# Fitting a helical minibinder to a VapC toxin

A tryptophan in a loop, just after two aspartates, was the most distinctive residue of the site studied here. The target was a VapC family toxin from a type II toxin-antitoxin system of Cyanophyceae, and the binder was a 68-residue, three-helix miniprotein.

Target sequence: MAKNLSLYLDACCLNRLFDDWSQARIRLEGEAVLEILGRCQLTDWQLVSSFALTAEIRRTPSRDRQEQVLAALEMAAFTIESTPAIIDRAQALVRQGIKNFDALHLACAEHGQISVFLTTDDRLLRRAKTLMLNVLVENPVTWLLQSRSFNGEKP

Starting binder: DFKDDIKAFVKALEKVFEEGGKNLKDFRKALKALKKFIKNQPEDERIELVVEYLKLLRMYKKAKRKKQ

Every structure, and every gain, loss or tie in binding, was a computational estimate rather than a measurement. Each round mutated the binder and compared the variant with the running best.

## The surface around target Gln41

Round 1 put asparagine in place of Tyr60, in helix 3. The variant was predicted to engage the target far more strongly than the starting design did. The start could not be placed reliably, whereas the variant settled with Asn60 just grazing target Gln41. So light a contact suggested that shedding the bulky ring mattered more than any new bond. The variant became the running best.

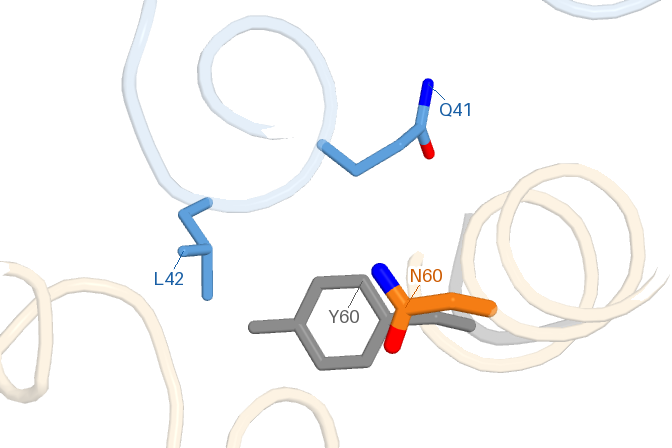
Asparagine in place of Tyr60 near target Gln41 and Leu42, with the old side chain gray, the new one orange and target residues blue. Each close-up shows one of several predicted models, with close polar atoms joined by dashes; a bond that most other predictions lack is treated as absent in the text.

Round 2 tried arginine in place of Phe17 and isoleucine in place of Leu57. With both included, the binder was expected to fall far short of the running best. Phe17, in helix 1, had rested on target Gly38, Gln41 and Leu42, and Leu57, in helix 3, on target Leu37, Gly38, Gln41 and Met75. No reliable pose remained; either the charge or the altered branching could have spoiled this largely nonpolar fit.

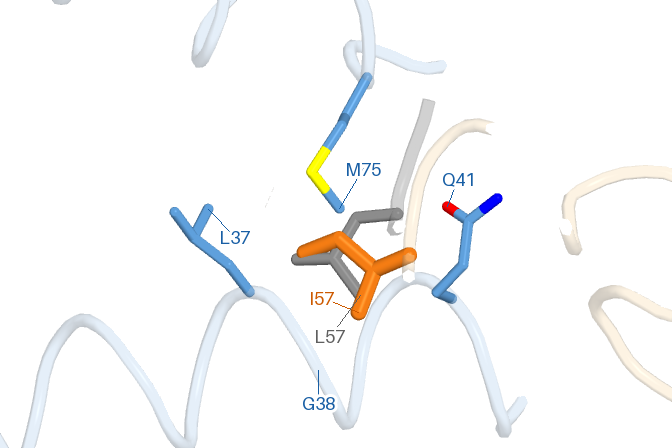
Isoleucine in place of Leu57, with target Leu37, Gly38, Gln41 and Met75.

## The target's tryptophan loop and neighboring helix

Round 3 placed alanine at both Gly20, in a loop, and Arg46, in helix 3. Modelled binding went down. Gly20 had only brushed target Leu42, but Arg46 had lain against target Trp21 and hydrogen-bonded to the backbone of target Leu17 and Asp19. Neither alanine kept a steady contact, making the arginine the likelier loss.

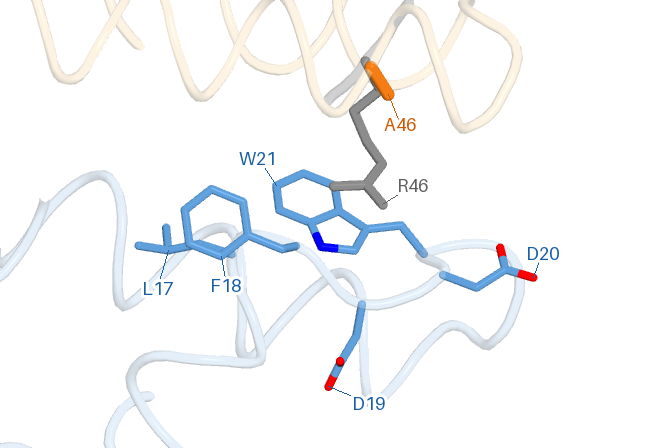
Alanine in place of Arg46, with target Leu17 through Trp21.

Round 4 combined leucine in place of Tyr53, phenylalanine in place of Leu57 and methionine in place of Lys64, all in helix 3. The predicted verdict was much poorer binding. Phe57 kept leucine's partners and added target Leu34. However, Tyr53 had hydrogen-bonded to the backbone of target Leu34 and Gly38, and Lys64 to that of target Gln41. Their nonpolar replacements could not, which plausibly contributed.

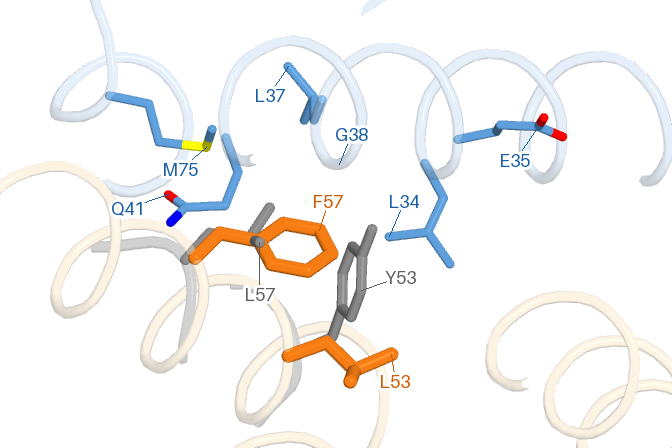
Leucine in place of Tyr53 and phenylalanine in place of Leu57, with target Leu34, Leu37, Gly38 and Met75 among the neighbors.

Round 5 paired histidine in place of Ile38, in helix 2, with alanine in place of Arg46. Against the running best, the computed result was far weaker. His38 still met target Trp21, as isoleucine had, while Ala46 again surrendered the arginine's contacts. The steeper fall than in round 3 hinted that the more polar histidine cost something too.

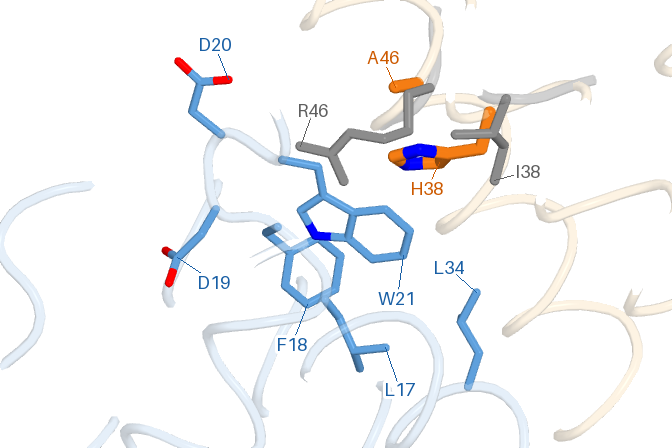
Histidine in place of Ile38 and alanine in place of Arg46, with target Leu17 through Trp21 and Leu34.

## Target Met75 and the polar margins

Round 6 introduced alanine in place of Lys22, valine in place of Leu56 and histidine in place of Lys61. Together they were predicted to benefit binding. In helix 3, Lys61 had hydrogen-bonded to target Gln41 and the backbone of target Glu74, Met75 and Ala76. His61 kept only the Glu74 bond but lay against both target Gln41 and Met75, perhaps a snugger fit. Ala22 skimmed target Leu42, and position 56 made no steady contact. No mutation could be credited alone, and all three were carried forward.

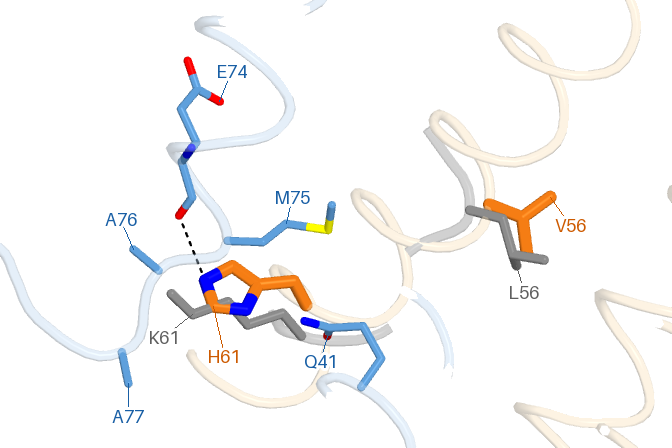
Histidine in place of Lys61 and valine in place of Leu56, with target Gln41 and Glu74 through Ala77.

Round 7 tested histidine in place of Lys35, tyrosine in place of Asn60 and lysine in place of Arg65. This variant engaged the modelled target less strongly than the running best did. In helix 2, His35 met target Leu34 but gave up lysine's salt bridge to target Glu35. Tyr60 leaned on target Gln41 and Leu42 while binder Phe17 lost both, suggesting competition for that surface. Position 65 had no steady partner either way.

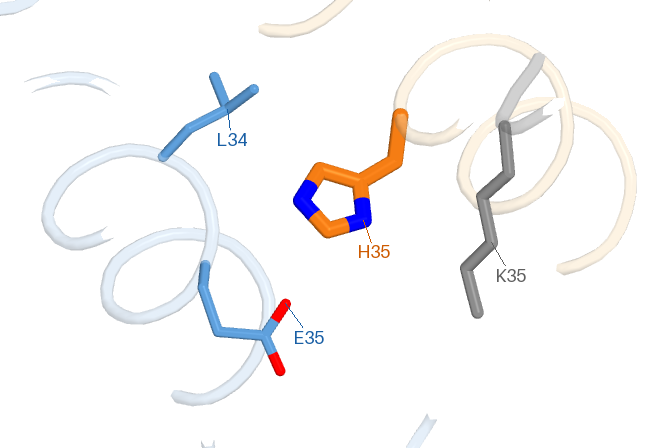
Histidine in place of Lys35 near target Leu34 and Glu35, with the earlier binder overlaid on the new pose.

Round 8 put leucine in place of Asp5, in helix 1. With it, the binder was expected to track the running best closely. Neither side chain made steady contact with the target, and the mutation was not kept.

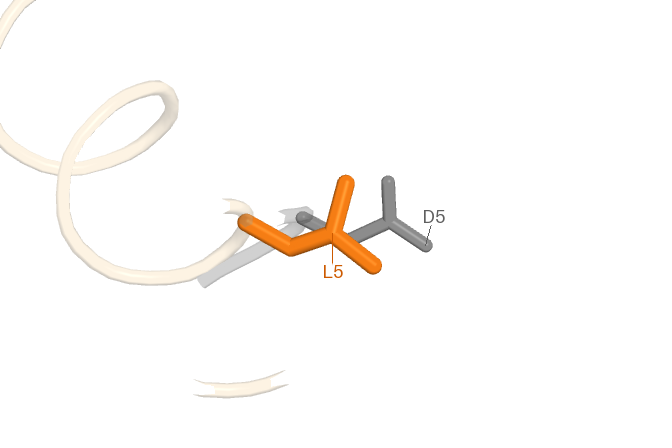
Leucine in place of Asp5, with no target residue near enough to draw.

Round 9 used aspartate in place of Asn60 and tyrosine in place of His61. Predicted binding dropped sharply. Asn60 had grazed target Gln41 and His61 had spanned target Gln41 and Met75, but the variant could not be placed with confidence. The new charge, the larger ring or both might have been responsible.

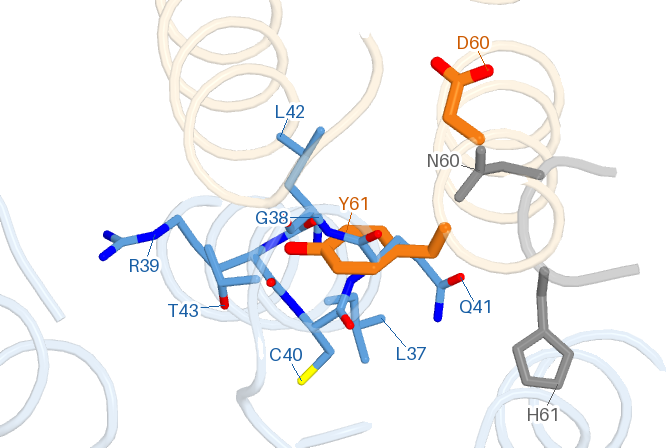
Aspartate in place of Asn60 and tyrosine in place of His61, overlaid on the earlier pose beside target Leu37 through Thr43.

## The hydrophobic face and its adjoining loop

Round 10 brought tryptophan in place of Phe17, asparagine in place of Leu31 and threonine in place of Arg58. The upshot in the model was much worse binding. Trp17 kept target Leu42 but lost Gln41, and the short Thr58 met target Glu74 instead of Ala71 and Met75. Asn31 added a hydrogen bond to target Glu35, which leucine had simply touched. Binder Tyr53 also lost its backbone bonds, so the disturbance apparently spread.

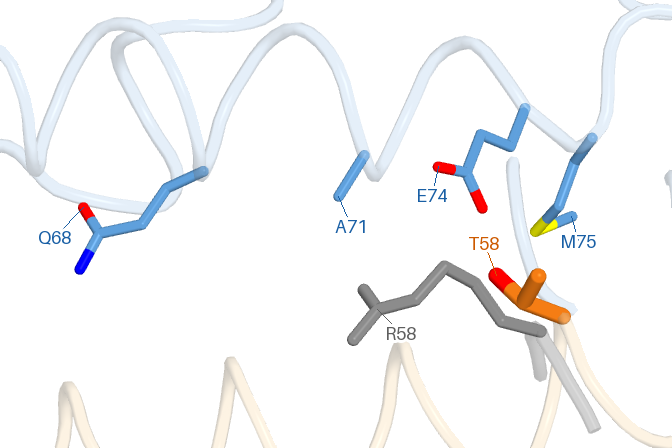
Threonine in place of Arg58, with target Gln68, Ala71, Glu74 and Met75.

Round 11 set lysine in place of Ile47 and methionine in place of Val50, both in helix 3. The computed comparison with the running best came out far weaker. Ile47 had covered target Phe18, and Val50 target Leu17 and Leu34. No dependable pose emerged, possibly because this greasy patch suited neither a charge nor a longer chain.

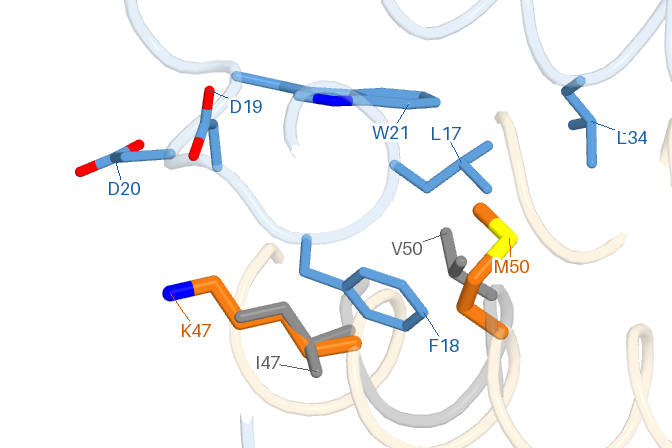
Lysine in place of Ile47 and methionine in place of Val50, with target Leu17 through Trp21 and Leu34.

Round 12 joined tyrosine in place of Phe17 with serine in place of Glu43, in helix 3. The pair was predicted to be very detrimental. The binder shifted, and Tyr17 lost phenylalanine's hold on target Gln41 and Leu42. Glu43 had lain against target Asp20 and Trp21 and bonded to the latter's backbone, whereas serine only brushed Asp20. Removing the like charge near that aspartate evidently did not compensate.

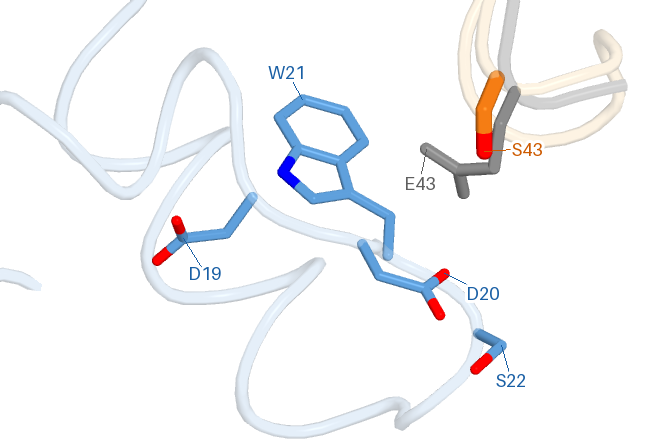
Serine in place of Glu43, with target Asp19, Asp20, Trp21 and Ser22.

Round 13 tried tryptophan in place of Val16, lysine in place of Arg28 and asparagine in place of Arg46. The variant was predicted to engage the target far less strongly, with no trustworthy pose. Val16 had skimmed target Leu42, Arg28 had bonded to the backbone of target Glu153, and Arg46 had gripped the tryptophan loop. Shorter side chains may have missed those backbones, or the new tryptophan may have been too bulky.

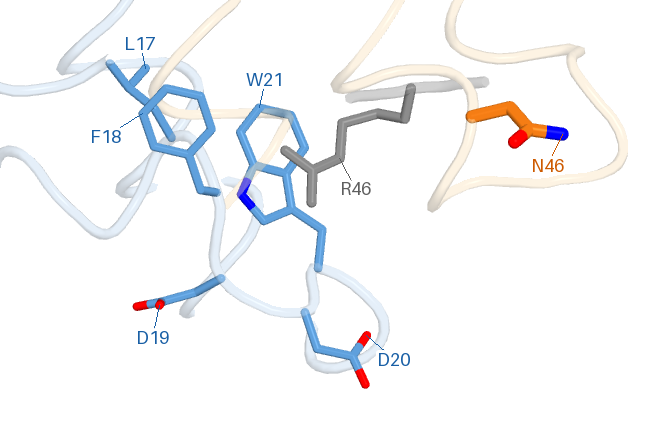
Asparagine in place of Arg46, overlaid on the earlier pose with target Leu17 through Trp21.

Round 14 combined isoleucine in place of Phe17, alanine in place of Glu43 and leucine in place of Arg58. So altered, the binder was expected to underperform badly. The original residues had reached target Leu42, Trp21 and Met75, respectively. Shrinking all three perhaps removed too much contact, though without a credible pose the blame could not be divided.

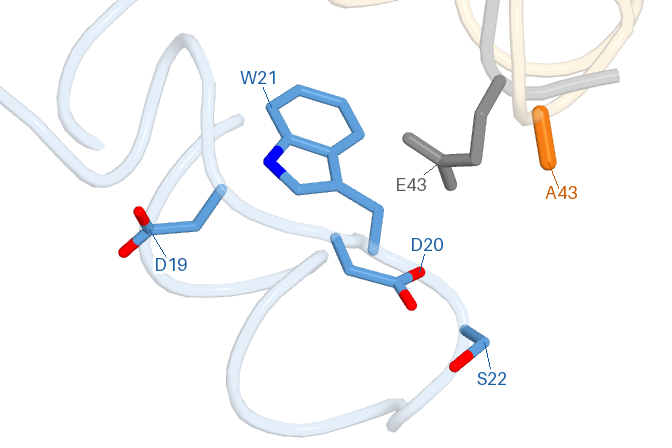
Alanine in place of Glu43, overlaid on the earlier pose with target Asp19 through Ser22.

## The periphery, target Gln41 and target Leu17

Round 15 placed arginine at Ala8, in helix 1, and glycine at Pro42, in the loop before helix 3. Modelled binding went up. Neither position touched the target steadily, before or after, so direct contacts did not explain the gain. Elsewhere, binder Arg28 formed a salt bridge with target Glu153, and binder Val50 reached target Phe18. Both mutations were carried forward.

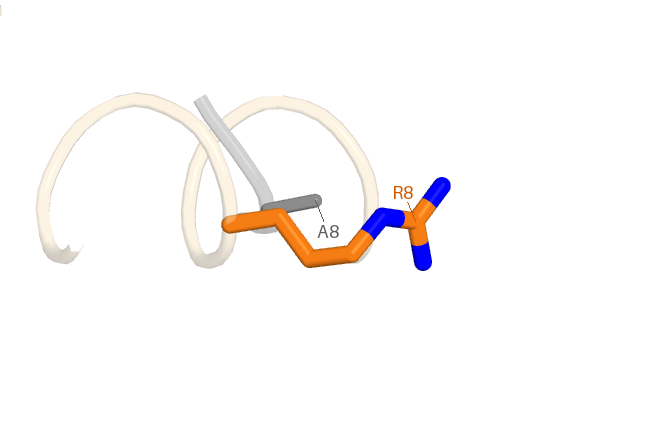
Arginine in place of Ala8, with no target residue near enough to draw.

Round 16 tested histidine in place of Lys32, leucine in place of Lys39 and tyrosine in place of Asn60. The prediction was much worse binding. Position 32 stayed out of steady contact, while Leu39 removed a like charge near target Arg27 and met target Glu31. As in round 7, Tyr60 took target Gln41 and Leu42 and binder Phe17 lost them, strengthening the case for crowding.

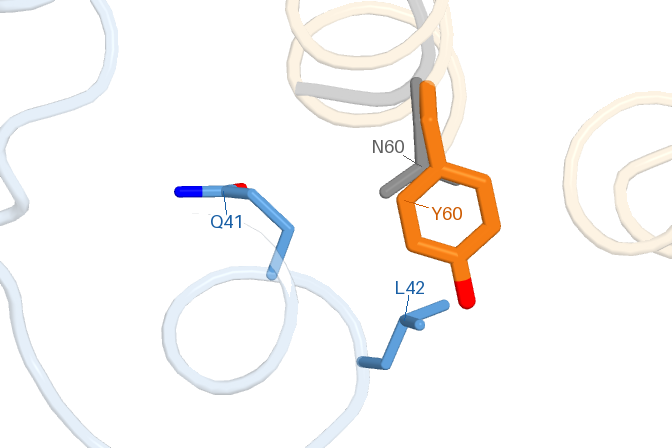
Tyrosine in place of Asn60, with target Gln41 and Leu42.

Round 17 put glutamate alone in place of Asn60. Beside the running best, it was computed to be far weaker. The light touch on target Gln41 gave way to an uncertain pose. Together with the aspartate and tyrosine variants, this suggested that the position needed to be both small and uncharged.

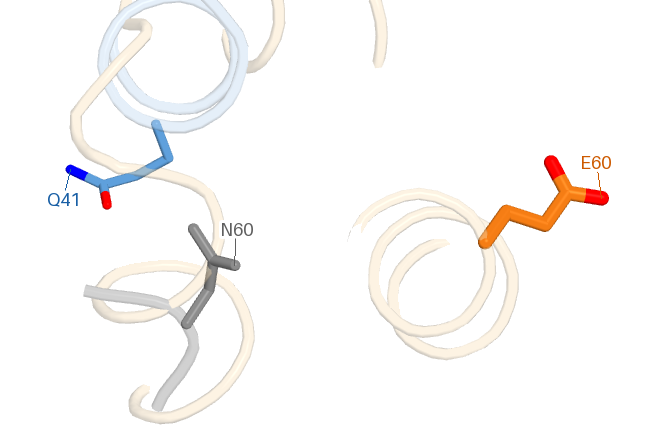
Glutamate in place of Asn60, overlaid on the earlier pose beside target Gln41.

Round 18 paired histidine in place of Lys32 with isoleucine in place of Leu54, in helix 3. The pair was predicted to be roughly neutral. Position 32 again had no steady partner, and Ile54 traded target Leu17 for target Ala72 and Met75, apparently an even hydrophobic exchange. Neither mutation was kept.

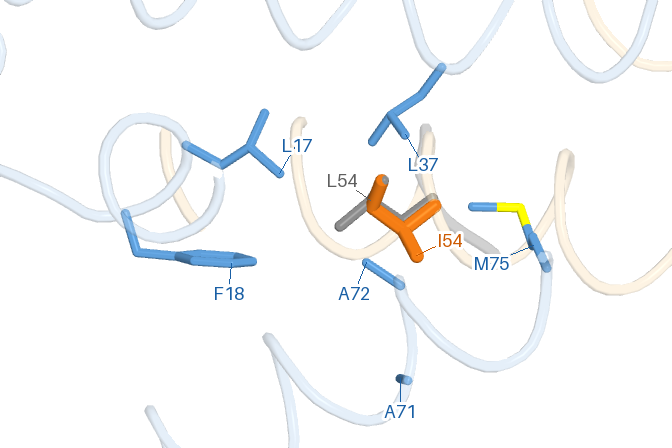
Isoleucine in place of Leu54, with target Leu17, Phe18, Leu37, Ala71, Ala72 and Met75.

## What the target favored

The best design came from round 15 and carried Arg8, Ala22, Gly42, Val56, Asn60 and His61. It had a confidently modelled interface and was predicted to bind far better than the start.

Final binder: DFKDDIKRFVKALEKVFEEGGANLKDFRKALKALKKFIKNQGEDERIELVVEYLKVLRMNHKAKRKKQ

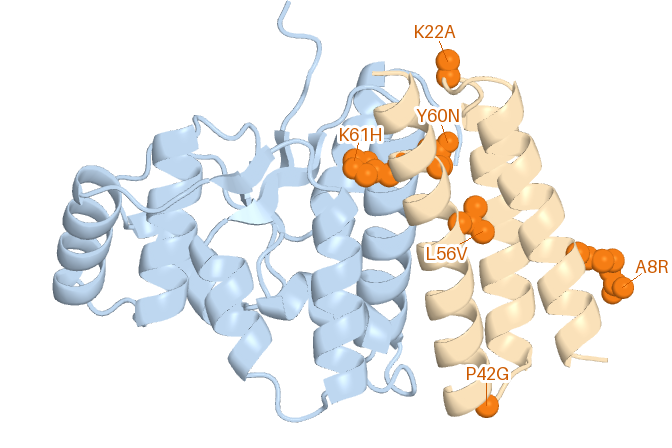
The final complex, with the target pale blue, the binder pale orange and side chains that differ from the start as orange spheres.

The predictions favored nonpolar binder residues along the target's helices: Phe17, Leu24 and Phe27 around target Leu42, Val50 on target Leu17, Phe18 and Leu34, leucine or isoleucine at 54, and Leu57 between target Leu37 and Met75. They also favored side chains able to hydrogen-bond to the target's backbone, namely binder Glu43 and Arg46 at the tryptophan loop, Tyr53 at target Leu34 and Gly38, and His61 and Lys64 near target Gln41. Binder Arg28 paired with target Glu35 and Glu153. Most of these preferences were inferred from contacts or grouped mutations.

The clearest predicted preference was for small, neutral asparagine at binder position 60. The changes to avoid were tyrosine or an acid there and, less certainly, replacing binder Phe17 or shortening binder Arg46.